# Antibody substitutions against a Natronococcus protein

The starting design is an antibody Fv that finds no convincing position on its target, a halobacterial output domain-containing protein from Natronococcus. All structures and binding outcomes here are computed; none are measured.

Starting design: VH: EVQLVESGAEVKKPGSSVKVSCKASGYTFTSGRIHWVRQAPGQGLEWMGGITPIYEFPYYAQKFQGRVTITADESTSTAYMELSSLRSEDTAVYYCARSKRGNRAMLDVWGQGTTVTVSS VL: QSALTQPASVSGSLGQSVTISCTGTSSDVEGLLGISWYQQHPGKAPNLMIYETNRASGVSNRFSGSKSGNTASLTISGLQAEDEADYYCSSRARYTNIVFGGGTKLTVL

Target, possibly a single domain of the protein: MTETSLPDRNEPPGSTSESELTTEIVYAVARVSDTDPTALPPLYDVIDTDALNALVGCSRSTLDSITFRYYGYTVTVTADGDVTVASTT

Folding the sequences together gives this model.
Amino acid sequence: MTETSLPDRNEPPGSTSESELTTEIVYAVARVSDTDPTALPPLYDVIDTDALNALVGCSRSTLDSITFRYYGYTVTVTADGDVTVASTT
Amino acid sequence: EVQLVESGAEVKKPGSSVKVSCKASGYTFTSGRIHWVRQAPGQGLEWMGGITPIYEFPYYAQKFQGRVTITADESTSTAYMELSSLRSEDTAVYYCARSKRGNRAMLDVWGQGTTVTVSS
Amino acid sequence: QSALTQPASVSGSLGQSVTISCTGTSSDVEGLLGISWYQQHPGKAPNLMIYETNRASGVSNRFSGSKSGNTASLTISGLQAEDEADYYCSSRARYTNIVFGGGTKLTVL
């Protein structure tokens, strides 16, 4: 049984490691897949969300982007926090 | 040309709500983000939050969490900001501004500003 | 008390150069990612002048930006009367948040 992984959109940004970025990724995939966000598997089952938030938020990183698979889509997160979702070829 | 055109000035009573619109033209609305920035009389700029219209995902500054709601309507290329439980300190000019995806902090196009006056 | 500190005012004479500083005072803005500069004339919306080290479209090459450590600088050379305005720096504070400095009033003498 899959629990919803979506935090409340009204949660303060940056008060938790899974707040804004994690939620944006889930909503992006939900939008592209035409799926209710609450029906998606939890993002933390797919990638270490604390590590993801730390890398994207790190001012000392020369990171260009992070790319991973989620719900059959390729998700790319840039160092500026931009989320792009594409079908897996 | 890229433009953001905001709704007209508002005069509101304390305790009420205001909803400001920001109509975008001259670019693909879903290719960027819309931010809301306010400026009280004689004061500096204050970021309130924004939205990523392609995913309809809003972001809020902690100060405004619970009082501000930001939405977007792709079919009309319009973003909205609604501020509830208004107080006199909410008297300000409210700007919308665009950033392109990939340049989140680059506010390259601004609306003309909407003056909201909260008085009893 | 913004996480970005600017002097309240600076002044310079016509034809001279002036530099406006912007210093990060919080770990939230460490690195000054996305540091940018906005010019605002009275009664007008802000106008983007510099993003990182790049001038926005149509901005005179009299305007330049630099960053070193946790301090960014806007330099305006060849001061003209029209440069008299308020100037704001801004930075990415968290992955999604934007923070503005308190603003600097430039007076052209």

H: and L: mark the binder's heavy and light chains, and unprefixed residues belong to the target. Numbering is sequential along each chain. Each mutant is compared with its parent, the best design so far.

## H:Tyr55 to Trp, L:Tyr95 to Leu

Neither tyrosine has reliable contacts. Does replacing them destabilize the association?

Prediction: No, it becomes far more stable, and this mutant becomes the parent. H:Trp55, in CDR-H2, lies against Glu24, Ala28, Val32 and Val85 and hydrogen-bonds to Val83's backbone. L:Leu95, in CDR-L3, meets Leu21, Asn53 and Val56. Together they probably anchor the binder by covering nonpolar surface.

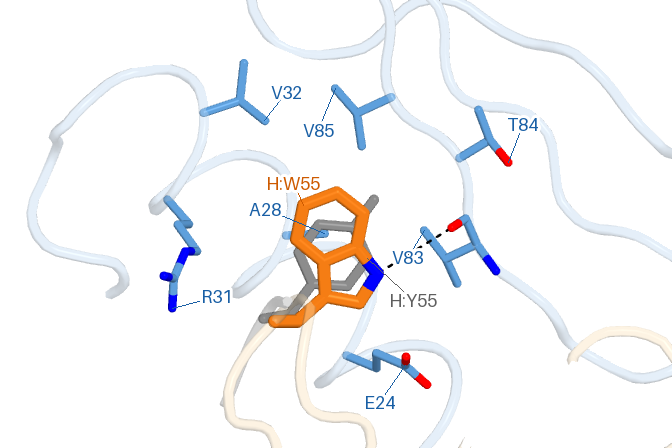
H:Tyr55 (gray) to Trp (orange), with target residues Ala28, Val32 and Val85 in blue. Only one of the repeated predictions is pictured each time, with dashes for its possible hydrogen bonds; the text counts only contacts that most of the models share.

## H:Ile54 to Leu, H:Arg104 to Ile

H:Ile54's backbone hydrogen-bonds to Arg31, and H:Arg104, in CDR-H3, hydrogen-bonds with Asp80. How would this mutant's affinity compare?

Prediction: Far lower than the parent's. The binder loses its defined position, perhaps because isoleucine suits the acidic Asp80 loop poorly, though either substitution could be responsible.

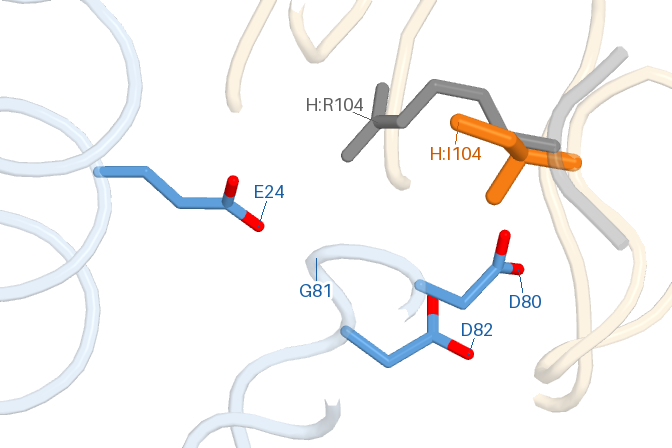
H:Arg104 to Ile, with Asp80 and Asp82.

## H:Thr52 to Ile, H:Gly102 to Ser

H:Thr52 grazes Glu24, while H:Gly102's backbone hydrogen-bonds to Asp82. Is there any binding benefit from larger residues here?

Prediction: None; they are a large liability. No reliable complex forms. Added bulk may crowd the interface or distort CDR-H3.

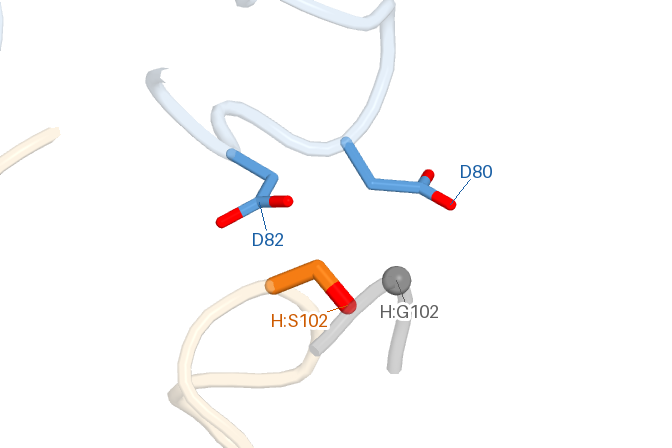
H:Gly102 to Ser, with Asp80 and Asp82.

## H:Ile54 to Asn, L:Leu95 to Tyr

H:Ile54 bonds to Arg31 through its backbone, and L:Leu95 touches Leu21, Asn53 and Val56. Do more polar replacements destabilize the association?

Prediction: Yes, greatly. The binder's placement becomes uncertain. Tyrosine may fit leucine's site poorly, but asparagine's effect cannot be separated out.

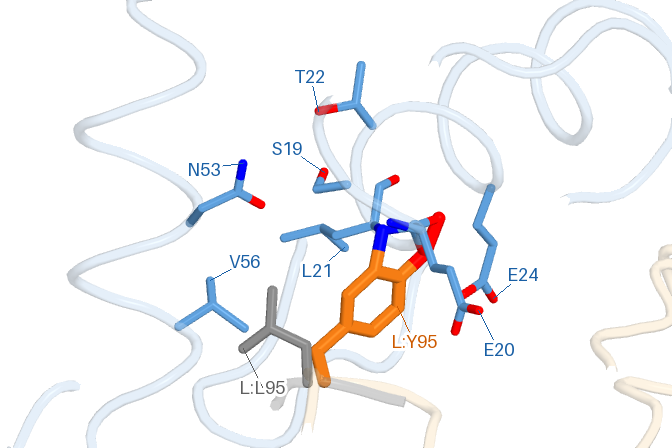
L:Leu95 to Tyr, with Leu21, Asn53 and Val56.

## H:Arg101 to Tyr, L:Thr96 to Tyr

H:Arg101 rests against Asp82 and hydrogen-bonds to Val83's backbone; L:Thr96 hydrogen-bonds to Glu20. Imagine tyrosine at both positions. How would affinity compare?

Prediction: Far higher, making this the parent. H:Tyr101 stays against Asp82, while L:Tyr96 spans Glu20, Leu21 and Glu24, hydrogen-bonding to the last. The binder shifts, bringing H:Trp55 against Arg31 and breaking H:Arg33's salt bridge to Asp80. Broader coverage of the helix plausibly outweighs that loss.

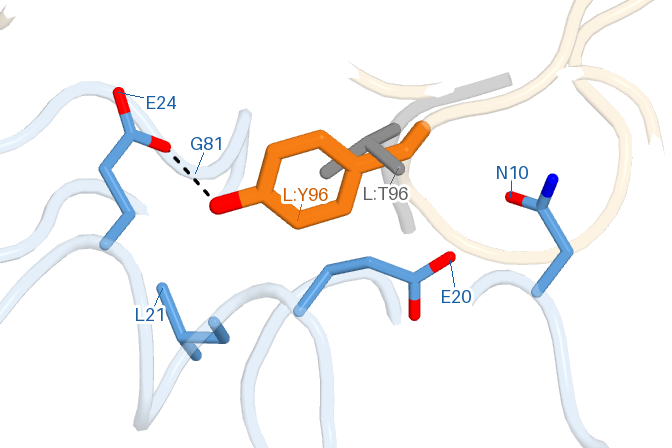
L:Thr96 to Tyr, with Glu20, Leu21 and Glu24.

## H:Trp55 to Tyr, L:Tyr96 to Leu

H:Trp55 covers Glu24, Ala28, Arg31, Val32 and Val85; L:Tyr96 covers Glu20, Leu21 and Glu24. Does binding benefit from smaller side chains?

Prediction: No, it suffers greatly. H:Tyr55 keeps the Val83 backbone bond but loses Glu24, Val32 and Val85, and L:Leu96 retains only Leu21. L:Leu95 also leaves Leu21 and Val56. New contacts elsewhere apparently cannot replace the lost packing.

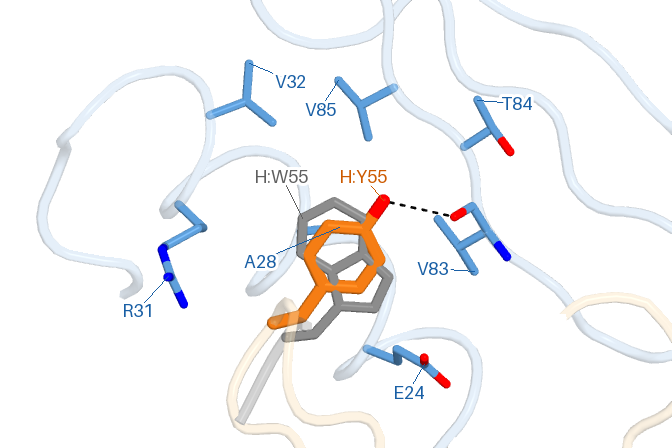
H:Trp55 to Tyr, with Ala28, Val32 and Val85.

## H:Glu56 to Asp, H:Tyr59 to Leu

H:Glu56 forms a salt bridge with Arg31; H:Tyr59 has no lasting contact. Do these substitutions make the complex less stable?

Prediction: Yes, much less. H:Leu59 reaches Glu20, but H:Asp56 only brushes Tyr27 and Arg31. Aspartate keeps the charge yet seems too short for the bridge.

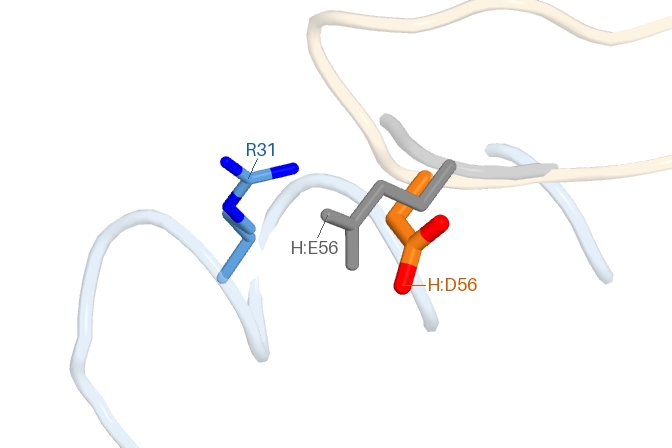
H:Glu56 to Asp, with Arg31.

## H:Arg33 to Ser, L:Leu95 to Ile

H:Arg33, in CDR-H1, makes a salt bridge with Asp82; L:Leu95 touches Leu21, Val56 and Gly81. Where would this mutant's affinity stand?

Prediction: Far below the parent's. H:Ser33 makes no stable contact, and L:Ile95 misses Gly81. H:Arg104 takes over pairing with Asp82 but loses its backbone bond to Asp80. Lost charge and altered branching may both contribute.

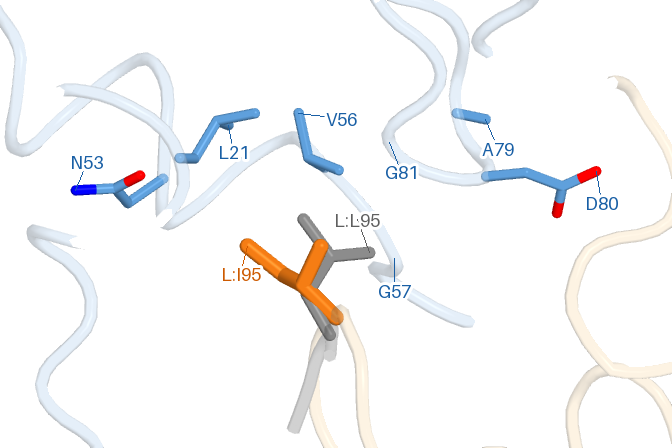
L:Leu95 to Ile, with Leu21, Val56 and Gly81.

## L:Leu33 to Ile, L:Arg94 to Ser, L:Tyr96 to Asn

L:Leu33, in CDR-L1, touches Ser59, L:Arg94 has no regular target partner, and L:Tyr96 spans Glu20, Leu21 and Glu24. Any binding benefit from this trio?

Prediction: None; the cost is large. L:Ile33 keeps Ser59 and L:Ser94 stays unengaged. L:Asn96 hydrogen-bonds to Glu20, but the ring's packing is gone, a likely cause. H:Trp55 also loses Arg31.

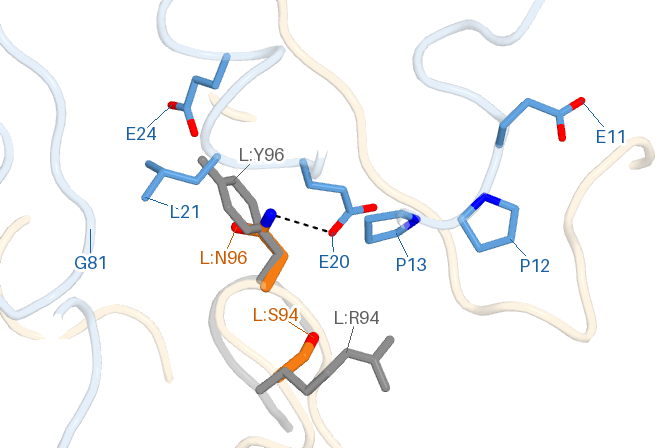
L:Tyr96 to Asn and L:Arg94 to Ser, with Glu20, Leu21 and Glu24.

## H:Glu56 to Asp, H:Phe57 to Leu

H:Glu56 pairs with Arg31, and H:Phe57 lies across Arg9, Glu20, Thr23 and Glu24. Does shrinking both weaken the association?

Prediction: Yes, severely. H:Asp56 skims Arg9 and Arg31, H:Leu57 keeps only Thr23 and Glu24, and H:Trp55 loses its Val83 bond. Reduced reach probably loosens CDR-H2, despite a new salt bridge between H:Arg33 and Glu24.

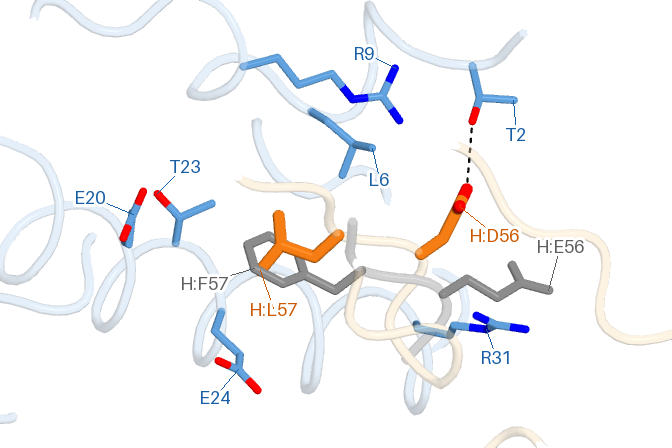
H:Phe57 to Leu and H:Glu56 to Asp, with Thr23, Glu24 and Arg31.

## H:Arg33 to Lys, L:Leu95 to Tyr

H:Arg33 pairs with Asp82, and L:Leu95 sits among Leu21, Val56 and Gly81. With only these substitutions, how would affinity compare?

Prediction: Far lower. No dependable arrangement emerges, although lysine preserves the charge. Every design with L:Tyr95 shares this problem, suggesting a poor fit, though none isolates it.

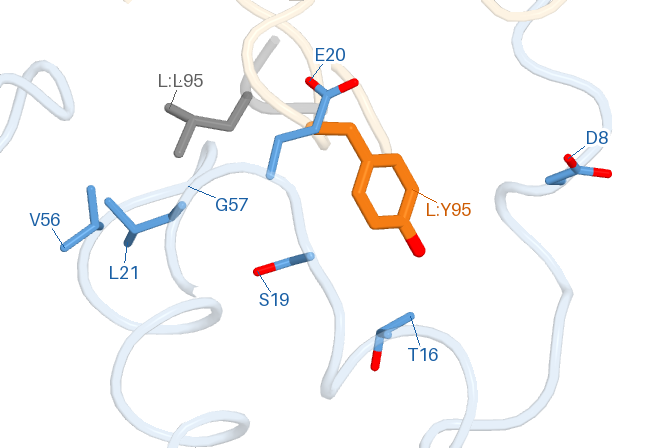
L:Leu95 to Tyr, with Leu21 and Val56.

## H:Trp55 to Gln, H:Pro58 to Tyr

H:Trp55 reaches from the Ala28 helix to the Val85 strand; H:Pro58's backbone hydrogen-bonds to Arg9. Does replacing them help binding?

Prediction: No, it is a major liability. The binder has no settled position. Losing the indole surface, proline's restraint on the loop, or both could explain this.

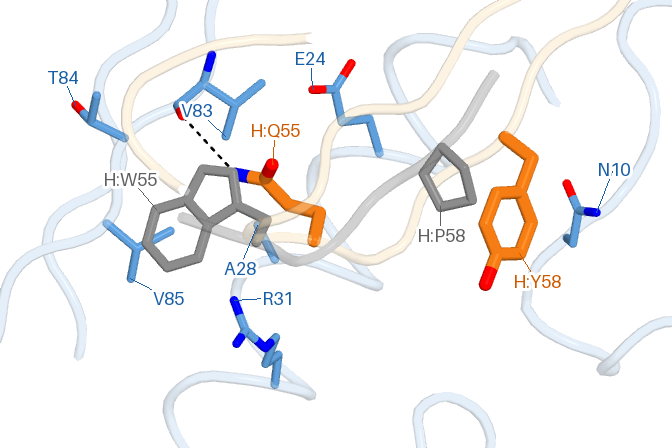
H:Trp55 to Gln and H:Pro58 to Tyr, with Ala28, Arg31 and Val85.

## H:Met106 to Lys, L:Leu33 to Lys, L:Asn97 to His

L:Leu33 touches Ser59; the others lack persistent target contacts. Do these substitutions destabilize the association?

Prediction: No, it becomes more stable, and this mutant becomes the parent. L:His97 hydrogen-bonds to Glu20, L:Lys33 keeps Ser59, and L:Leu95 adds Asp80, while H:Lys106 remains unengaged. The new bond and extra positive charge may both suit this acidic target.

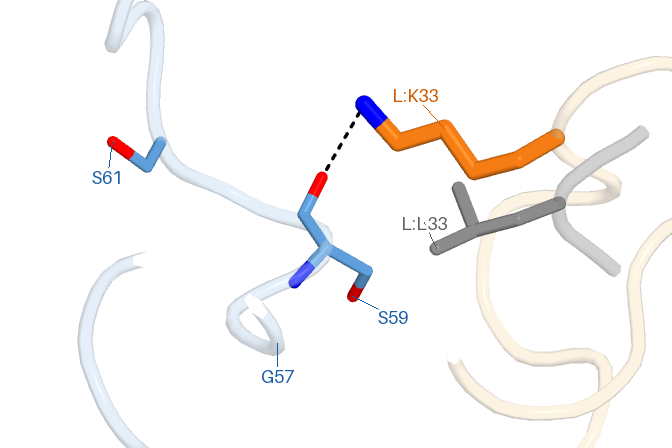
L:Leu33 to Lys, with Gly57, Ser59 and Ser61.

## L:Glu30 to Ser, L:Lys33 to His, L:Leu95 to His

L:Glu30 forms a salt bridge with Arg60, L:Lys33 touches Ser59, and L:Leu95 meets Leu21, Val56, Asp80 and Gly81. How would affinity change?

Prediction: It falls sharply. L:Ser30 and L:His33 hydrogen-bond with Ser59, but the bridge is gone and L:His95 merely grazes Glu20. The binder shifts, moving L:Tyr96 toward Val56 and Gly81 and breaking hydrogen bonds to Glu24. Polar histidine probably suits leucine's nonpolar site poorly.

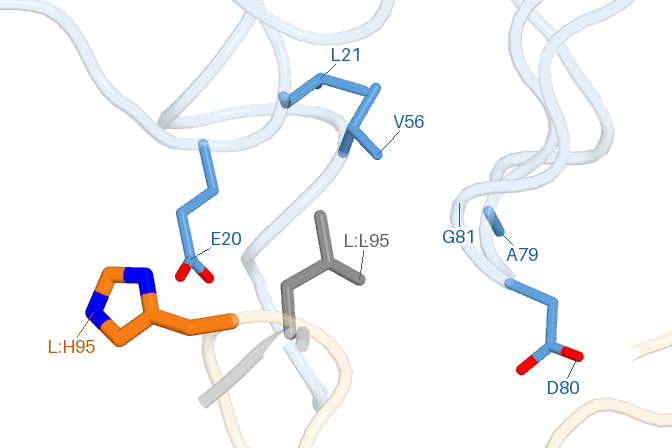
L:Leu95 to His, with Glu20, Leu21 and Val56.

## L:Glu30 to Gln, L:Tyr96 to Asn

L:Glu30 pairs with Arg60; L:Tyr96 covers Glu20 and Leu21 and hydrogen-bonds to Glu24. Any binding benefit from amides here?

Prediction: None; they do great harm. L:Gln30 disengages, L:Asn96 only brushes Glu20 and Leu21, and Asp80 contacts L:Arg92 instead of L:Leu95. Losing the charge pair and the ring likely both matter.

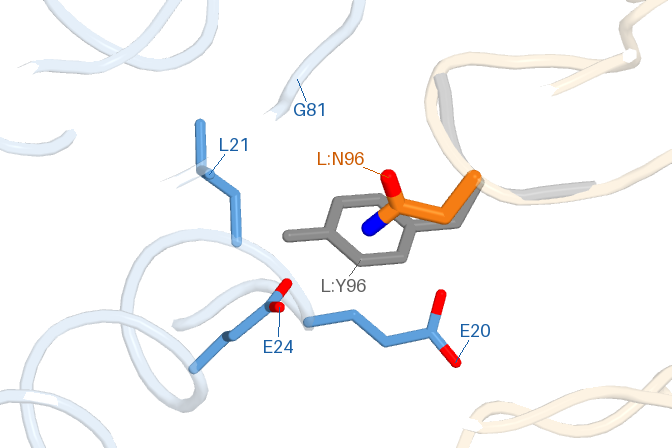
L:Tyr96 to Asn, with Glu20, Leu21 and Glu24.

## What this target wants

The best design carries H:Trp55, H:Tyr101, H:Lys106, L:Lys33, L:Leu95, L:Tyr96 and L:His97. It has a confidently modelled interface and is predicted to bind far better than the start.

Final design: VH: EVQLVESGAEVKKPGSSVKVSCKASGYTFTSGRIHWVRQAPGQGLEWMGGITPIWEFPYYAQKFQGRVTITADESTSTAYMELSSLRSEDTAVYYCARSKYGNRAKLDVWGQGTTVTVSS VL: QSALTQPASVSGSLGQSVTISCTGTSSDVEGLKGISWYQQHPGKAPNLMIYETNRASGVSNRFSGSKSGNTASLTISGLQAEDEADYYCSSRARLYHIVFGGGTKLTVL

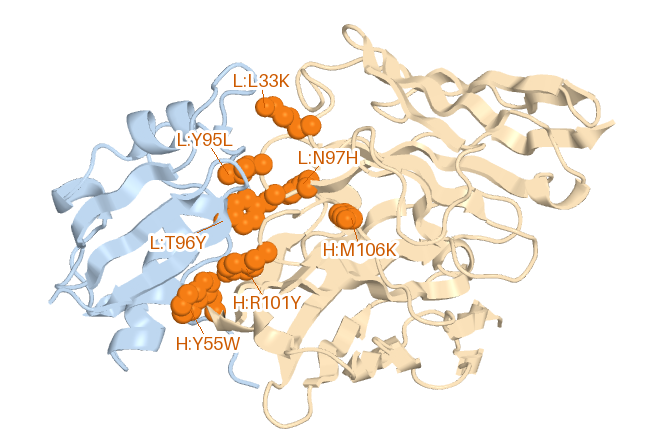
The final complex, with the target pale blue, the binder pale orange and the substituted side chains as orange spheres.

The predictions favor nonpolar anchors of particular shapes: H:Trp55 spanning helix and strand, L:Leu95 against Leu21 and Val56, and the rings of L:Tyr96 and H:Phe57 along Glu20 and Glu24.

Around these, they favor complementary charges with enough reach: H:Glu56 and framework H:Glu74 at Arg31, L:Glu30 at Arg60, H:Arg33 at Asp82 and L:Arg92 at Asp80. H:Tyr101 rests on Asp82, H:Gly102 and H:Arg104 hydrogen-bond along Asp80 to Asp82, and H:Thr52 and L:His97 bond to Glu24 and Glu20, respectively.

They disfavor mutants that shrink the aromatic anchors, replace L:Leu95 even with isoleucine, or shorten or neutralize salt-bridge partners. Because the substitutions come in groups, each single-position preference remains an inference.